# Reviewing a minibinder against an RsaL-like helix-turn-helix domain

A helical glutamine, followed directly by a serine, marks a polar binding site bordered by arginines and a lysine. It belongs to the target, an RsaL-like HTH domain-containing protein from Zoogloeaceae. Every structure and outcome here is computed, and none has been tested experimentally.

Target sequence, possibly one domain of the protein: MPDLKNLSLRFTGSESVRARRKELGLNQNAFWRRVAVTQSAGSRYESERDIPEPIQLLLQLAYGSDEDARELLAALRASSPE

Starting minibinder, 82 residues: MTLKERLVIMARNLADDLEASGGDPEMVDYLRQAAINVEKAKNKEDIIDALSNAVQFFRNMGTEEGQRLKKKFEAALAEAKQ

The predicted pose of the binder on its target:
Amino acid sequence: MPDLKNLSLRFTGSESVRARRKELGLNQNAFWRRVAVTQSAGSRYESERDIPEPIQLLLQLAYGSDEDARELLAALRASSPE
Amino acid sequence: MTLKERLVIMARNLADDLEASGGDPEMVDYLRQAAINVEKAKNKEDIIDALSNAVQFFRNMGTEEGQRLKKKFEAALAEAKQ
Repeated sequence: MPDLKNLSLRFTGSESVRARRKELGLNQNAFWRRVAVTQSAGSRYESERDIPEPIQLLLQLAYGSDEDARELLAALRASSPE
Repeated sequence: MTLKERLVIMARNLADDLEASGGDPEMVDYLRQAAINVEKAKNKEDIIDALSNAVQFFRNMGTEEGQRLKKKFEAALAEAKQ
């Protein structure tokens, strides 16, 4: 398993994901389907439900900076050269 | 009563009525989430966002009750945009 505690995840709570969705001008269905989450589940993550770590990783890949996404991908693969 | 307060009550009542009739639990859950989303709204734009997401959710339901609920949220959305 990759060591995720060394990564700076951007989308760990309801306020951060809601803010990013609104910044992008997306409705909930469009935003959450990109990370394979139903609209119903996504609406709950935007209000009060804790976001599971796997979903936080997907959010980082889909909506984080290019640099953040590359770091995460490298960590997840664990076999990244150099 | 403000528009926000009326909409929260409407969504809660719709959820309670649907649950009492043995309706689809996913729809009941979303109605309650819609009430939370409206209650947490900070401005008119947030209310419109919550109502628009509810319209899209119920539009995707293939049942007569889903379509009835879609129309209720469409009417609320139109009122909010005035």

That glutamine, Gln39, meets binder Tyr30 from helix 2 and binder Asn53 and Phe57 from helix 3. Helix 2 also runs along target Ser40, Ser43, Arg44 and Ser47, while aspartates on helix 3 pair with target Arg18, Arg21 and Lys22. Each variant changes the current lead, the best binder so far, and is compared with it.

## 1. Glutamine 33 to histidine

Given glutamine 33 to histidine, the model expects greatly improved binding. On helix 2, Gln33 rests against target Ser43 and Arg44 and hydrogen-bonds to Ser47; His33 lies against the same residues. Binder Glu26, Asp29 and Tyr30 gain packing, while binder Asp46 loses its salt bridge to target Arg18 and binder Gln56 eases off target Asn29. The flat ring may seat helix 2 better. This variant becomes the current lead.

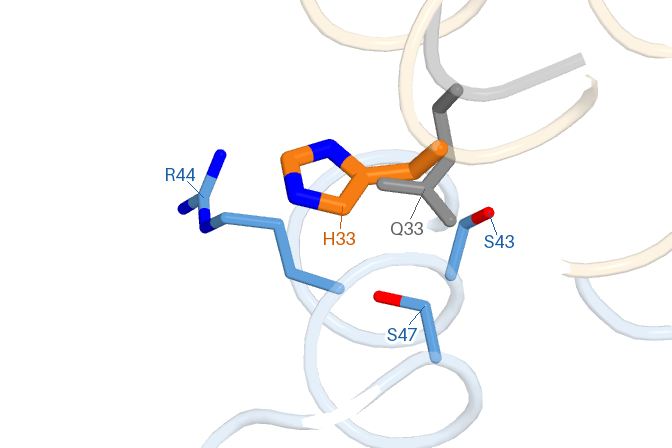
Glutamine 33 (old side chain, gray) to histidine (new, orange), with target Ser43, Arg44 and Ser47 in blue. Dashes in these pictures mark polar contacts in a single prediction; some don't hold up in repeat predictions, and the text doesn't count them.

## 2. Asparagine 53 to methionine

If asparagine 53 were changed to methionine, predicted binding would be severely compromised. On helix 3, Asn53 sits against target Gln28 and hydrogen-bonds to its backbone, while its own backbone bonds to target Gln39. The variant cannot be placed reliably, perhaps because methionine is longer and lacks the amide.

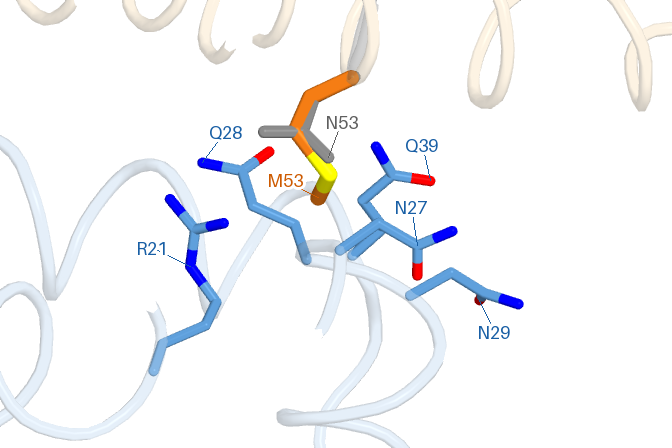
Asparagine 53 to methionine, overlaid on the earlier pose beside target Gln28 and Gln39.

## 3. Tyrosine 30 to tryptophan and asparagine 37 to phenylalanine

Per the modelling, tyrosine 30 to tryptophan with asparagine 37 to phenylalanine appears to weaken binding sharply. In the current lead, Tyr30 hydrogen-bonds to target Gln28 and Gln39, and Asn37, two turns along helix 2, to target Ser43. No dependable complex emerges. Larger rings plausibly crowd this polar surface, though neither change can be blamed alone.

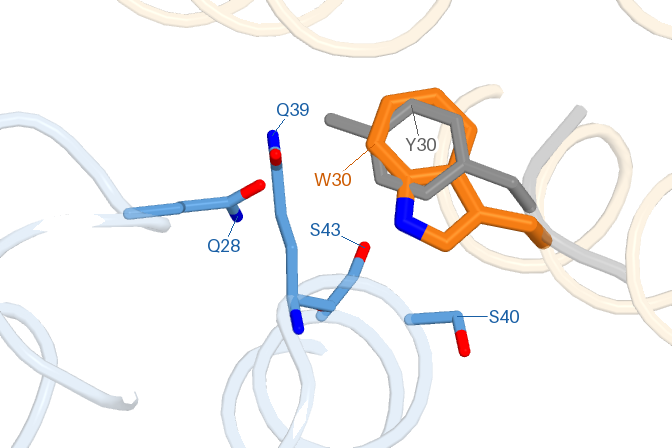
Tyrosine 30 to tryptophan, overlaid on the earlier pose with target Gln28, Gln39, Ser40 and Ser43.

## 4. Aspartate 49 to phenylalanine

Given aspartate 49 to phenylalanine, the model expects much diminished binding. Asp49 on helix 3 forms a salt bridge with target Arg21, and the variant's position on the target is uncertain. A bulky, uncharged ring is probably a poor substitute for that charge pairing.

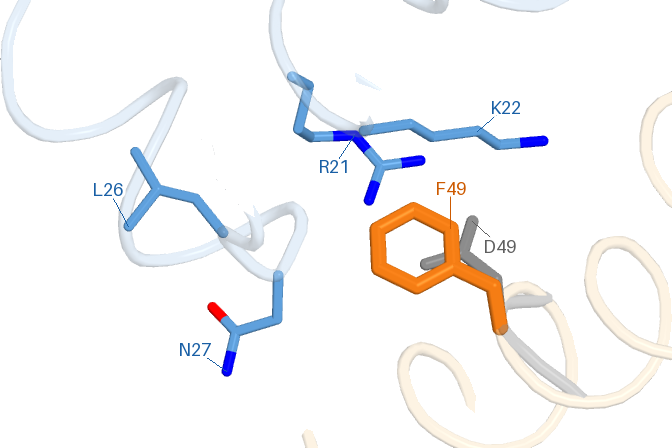
Aspartate 49 to phenylalanine, overlaid on the earlier pose near target Arg21 and Lys22.

## 5. Lysine 40 to arginine

If lysine 40 were changed to arginine, predicted binding would be essentially untouched. Lys40 on helix 2 hydrogen-bonds to the backbone of target Ser47. Arginine keeps that bond and also reaches the backbone of target Glu46, but remains a positive charge near target Arg18. Binder His33 gains a bond to target Glu48 as binder Asp29 loses packing against target Arg44. These shifts may cancel, and the current lead keeps lysine.

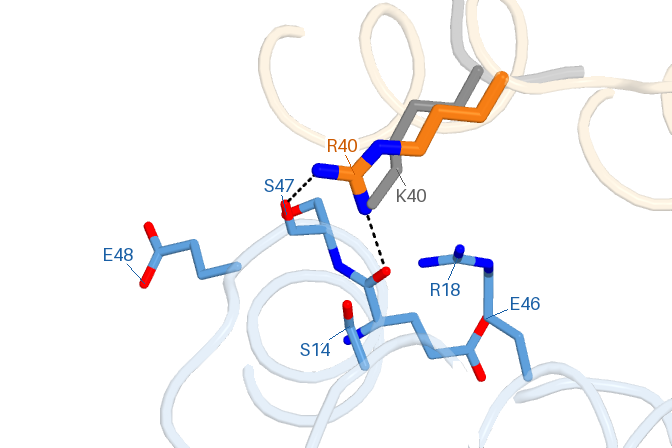
Lysine 40 to arginine, with target Arg18, Glu46, Ser47 and Glu48.

## 6. Glutamate 26 to aspartate and tyrosine 30 to histidine

In the predictions, glutamate 26 to aspartate with tyrosine 30 to histidine appears to compromise binding badly. Glu26 on helix 2 hydrogen-bonds to target Ser40, while Tyr30 spans target Gln28, Gln39, Ser40 and Ser43. The model finds no trustworthy arrangement for the variant. Both replacements are shorter and may fail to reach their partners, but their effects are not separated.

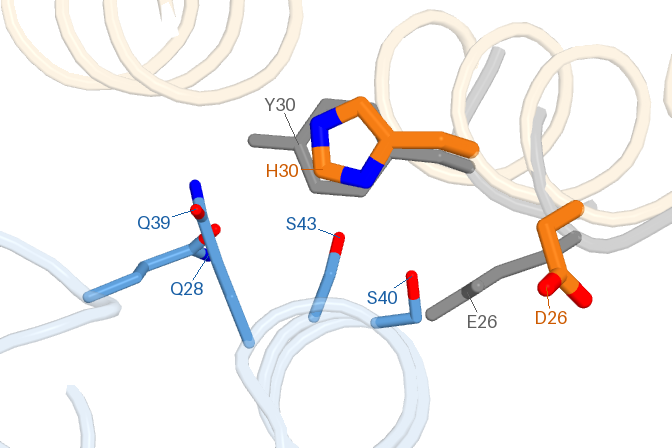
Tyrosine 30 to histidine and glutamate 26 to aspartate, with target Gln28, Gln39, Ser40 and Ser43.

## 7. Alanine 34 to glycine

Given alanine 34 to glycine, the model expects improved binding. Either residue only grazes target Ser43, but its helix 2 neighbours adjust. Binder Asn37 gains a hydrogen bond to that serine's backbone, binder His33 trades packing against target Ser43 for Glu48, and binder Asp29 loses packing against target Arg44. Glycine usually costs helix stability, yet removing the methyl may allow a closer fit here. This variant becomes the current lead.

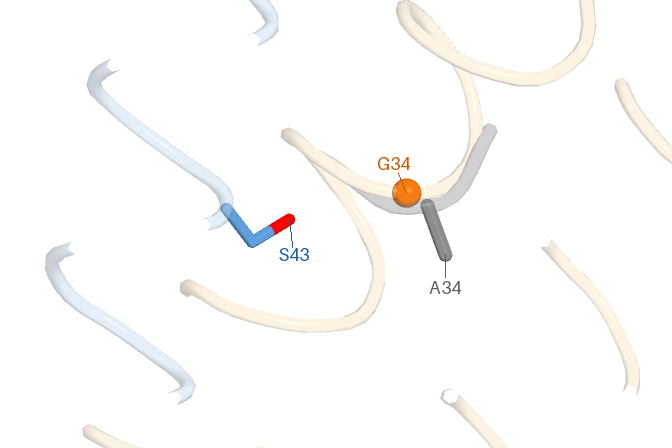
Alanine 34 to glycine, beside target Ser43.

## 8. Asparagine 37 to tyrosine and aspartate 49 to lysine

If asparagine 37 went to tyrosine and aspartate 49 to lysine, modelled binding would fall steeply. Asn37 hydrogen-bonds to target Ser43 and Ser47, and Asp49 pairs with target Arg21. The variant docks without confidence. Tyrosine may crowd the serines and lysine may repel the arginine; either could be enough.

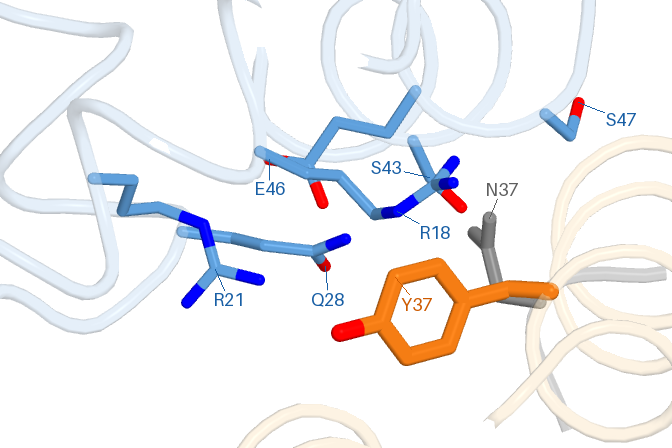
Asparagine 37 to tyrosine, overlaid on the earlier pose near target Ser43, Glu46 and Ser47.

## 9. Glutamate 26 to serine

Per the modelling, glutamate 26 to serine appears to reduce binding greatly. Glutamate both touches and hydrogen-bonds to target Ser40, whereas serine makes no lasting contact with the target. Binder Tyr30 also loses its packing there, which suggests that glutamate's reach helps hold this end of helix 2 in place.

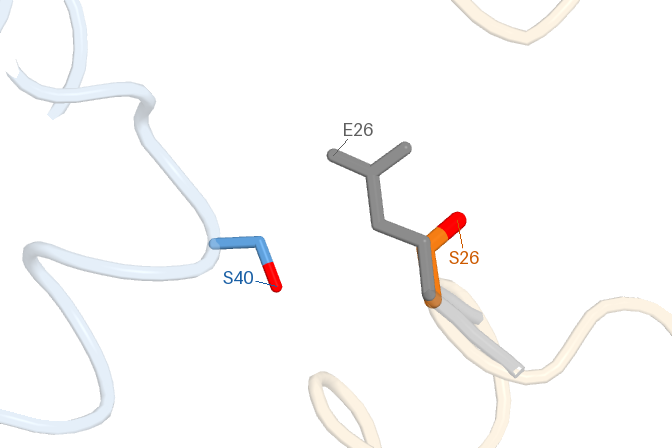
Glutamate 26 to serine, beside target Ser40.

## 10. Lysine 40 to leucine and glutamine 56 to glutamate

Given lysine 40 to leucine and glutamine 56 to glutamate, the model expects far weaker binding. Leucine gives up the bond to the backbone of target Ser47 and merely brushes Arg18. On helix 3, Gln56 skims target Asn27, Asn29 and Gln39, while glutamate finds no stable partner. Binder Glu26 and Tyr30 lose their hydrogen bonds too, suggesting a wider disturbance that cannot be assigned to either change.

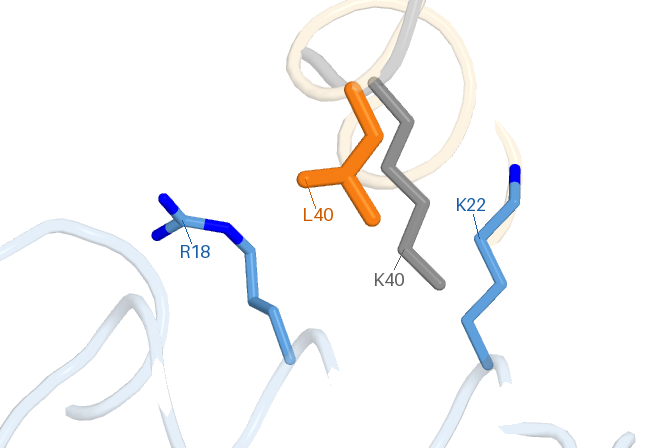
Lysine 40 to leucine, with the old binder overlaid on the new pose near target Arg18 and Lys22.

## 11. Glutamate 26 to glycine

If glutamate 26 were changed to glycine, predicted binding would be heavily compromised. No side chain remains to reach target Ser40, and the model cannot settle on a complex. Glycine may loosen the helix, but the serine variant points to lost reach as the shared cause.

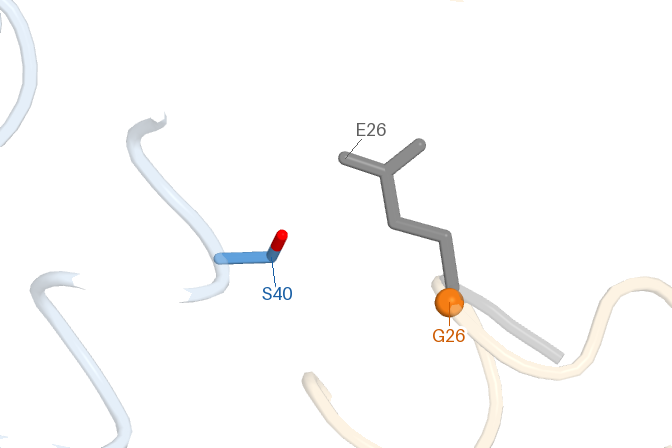
Glutamate 26 to glycine, overlaid on the earlier pose beside target Ser40.

## 12. Asparagine 53 to leucine

In the predictions, asparagine 53 to leucine appears to damage binding severely. Leucine is nearer to asparagine in size than methionine is, yet it too leaves the placement unresolved. Together these variants suggest that a polar group facing the backbone of target Gln28 matters more than filling the space.

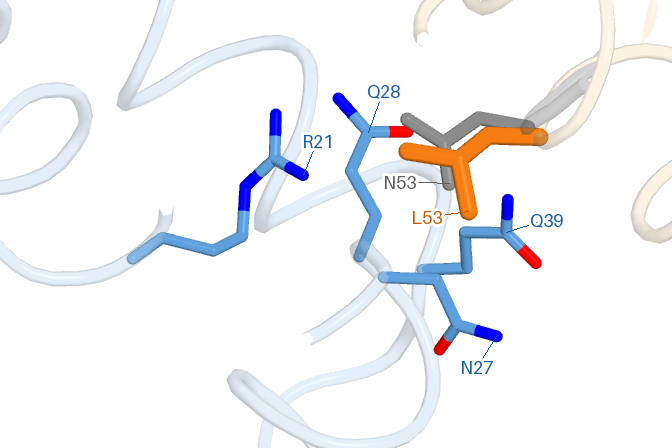
Asparagine 53 to leucine, overlaid on the earlier pose with target Gln28 and Gln39.

## 13. Isoleucine 36 to phenylalanine and lysine 40 to serine

Given isoleucine 36 to phenylalanine and lysine 40 to serine, the model expects greatly diminished binding. From helix 2, Ile36 leans on target Ser47 and Lys40 bonds to its backbone. Neither replacement keeps a consistent contact, and binder Glu26, Tyr30 and Asn37 also lose interactions. Releasing that serine may unsettle the helix, though each change's share is unknown.

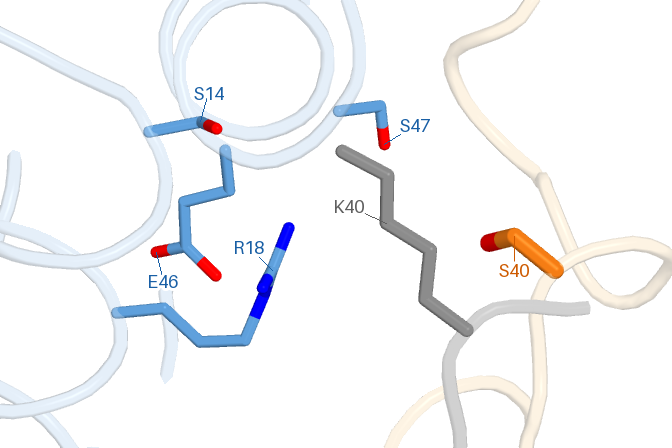
Lysine 40 to serine, with target Arg18, Glu46 and Ser47.

## 14. Histidine 33 to serine and glutamine 56 to aspartate

If histidine 33 went to serine and glutamine 56 to aspartate, predicted binding would improve. His33 lies against target Arg44, Ser47 and Glu48, with a hydrogen bond to Ser47. Ser33 stays against target Arg44 but bonds to target Ser43 instead. Asp56 replaces glutamine's glancing contacts with a hydrogen bond to target Asn27. Short polar groups seem to suit both spots, though either change could carry the gain. Both enter the current lead.

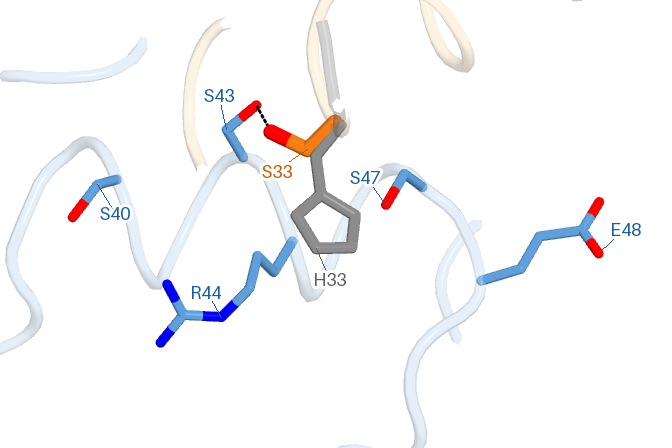
Histidine 33 to serine, with target Ser43, Arg44, Ser47 and Glu48.

## 15. Glutamate 26 to lysine and aspartate 56 to asparagine

Per the modelling, glutamate 26 to lysine with aspartate 56 to asparagine appears to undermine binding badly. The carboxylates that bond to target Ser40 and Asn27 are gone, and no reliable pose results. Added positive charge may suit this arginine-rich site poorly. Earlier variants make position 26 a suspect, but Asn56 is not tested alone.

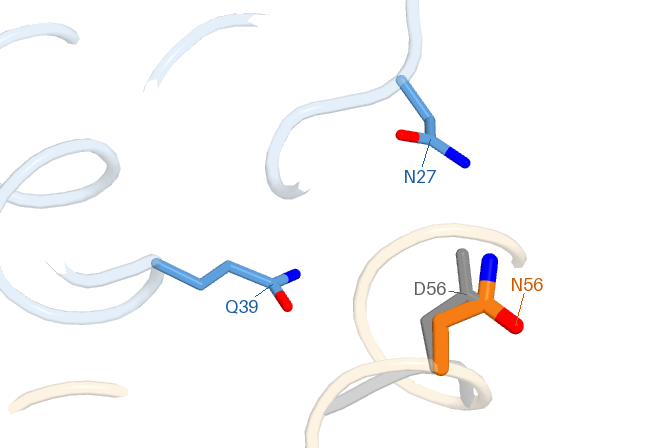
Aspartate 56 to asparagine, overlaid on the earlier pose with target Asn27 and Gln39.

## 16. Lysine 40 to valine

Given lysine 40 to valine, the model expects much poorer binding. In the current lead, Lys40 lies against target Glu48 and forms a salt bridge with it. Valine scarcely reaches target Arg18 or Glu48, so the loss of length and charge is the likely explanation.

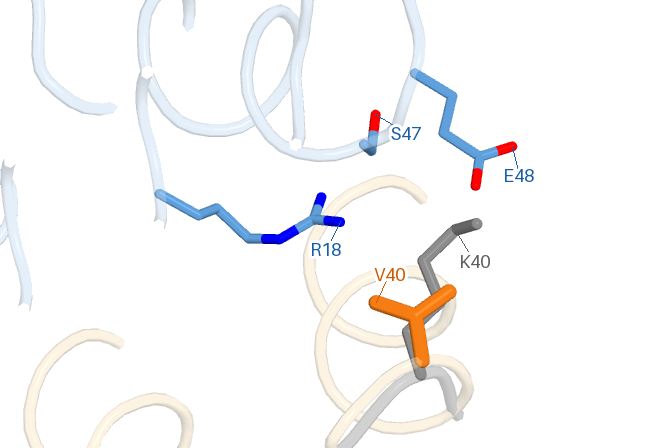
Lysine 40 to valine, with target Arg18, Ser47 and Glu48.

## 17. Phenylalanine 57 to glutamine

If phenylalanine 57 were changed to glutamine, predicted binding would drop sharply. From helix 3, the ring covers target Gln39 and Ser40. Glutamine bonds to the backbone of that serine instead, and binder Asp29 gains a salt bridge to target Arg49. However, binder Glu26 loses packing, and binder Tyr30 loses its bond to target Gln28 and its packing against Gln39. The ring probably supports this cluster in a way the new polar contacts cannot.

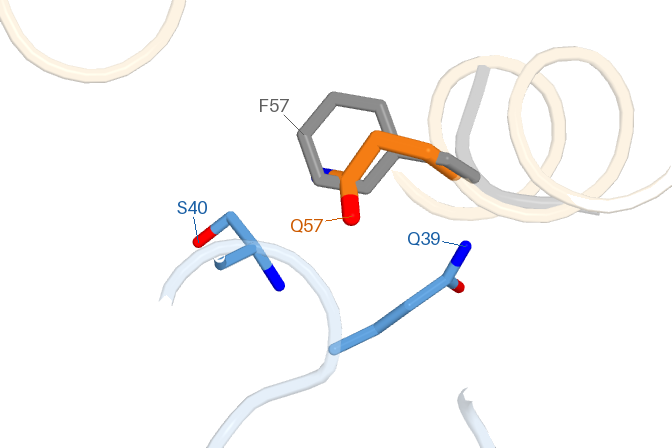
Phenylalanine 57 to glutamine, with target Gln39 and Ser40.

## The resulting design

Variant 14 is the best overall, with a confidently modelled interface and predicted binding far better than the starting design's. It differs from the start by glutamine 33 to serine, alanine 34 to glycine and glutamine 56 to aspartate.

Final sequence: MTLKERLVIMARNLADDLEASGGDPEMVDYLRSGAINVEKAKNKEDIIDALSNAVDFFRNMGTEEGQRLKKKFEAALAEAKQ

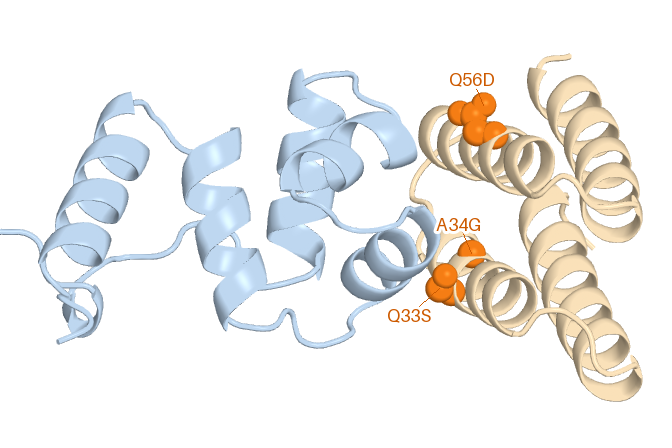
The final complex, with the target pale blue, the binder pale orange and side chains that differ from the start as orange spheres.

## What this target wants from a binder

The predictions favor a mostly polar face on helices 2 and 3, with binder Tyr30 and Phe57 providing aromatic packing over target Gln39 and Ser40. Single changes give the clearest support for binder Phe57, Glu26 reaching target Ser40, Asp49 pairing with target Arg21, and Asn53 bonding to the backbone of target Gln28. Binder position 40 favors a long, positive side chain: lysine, or arginine in the earlier lead where it is tested.

Binder Tyr30, Ile36 and Asn37 look worth keeping, although they are only changed in pairs. The salt bridges from binder Asp29 to target Arg44 and from binder Asp46 to target Lys22 are never tested directly. The model prefers glycine to alanine at binder position 34, and favors Ser33 and Asp56 as a combination.

The predictions argue against replacing the polar anchors with hydrophobic or bulky groups, shortening binder positions 26 or 40, and trading the Phe57 ring for an amide. On the weaker evidence of paired changes, they also disfavor turning the binder's interface acids into lysines.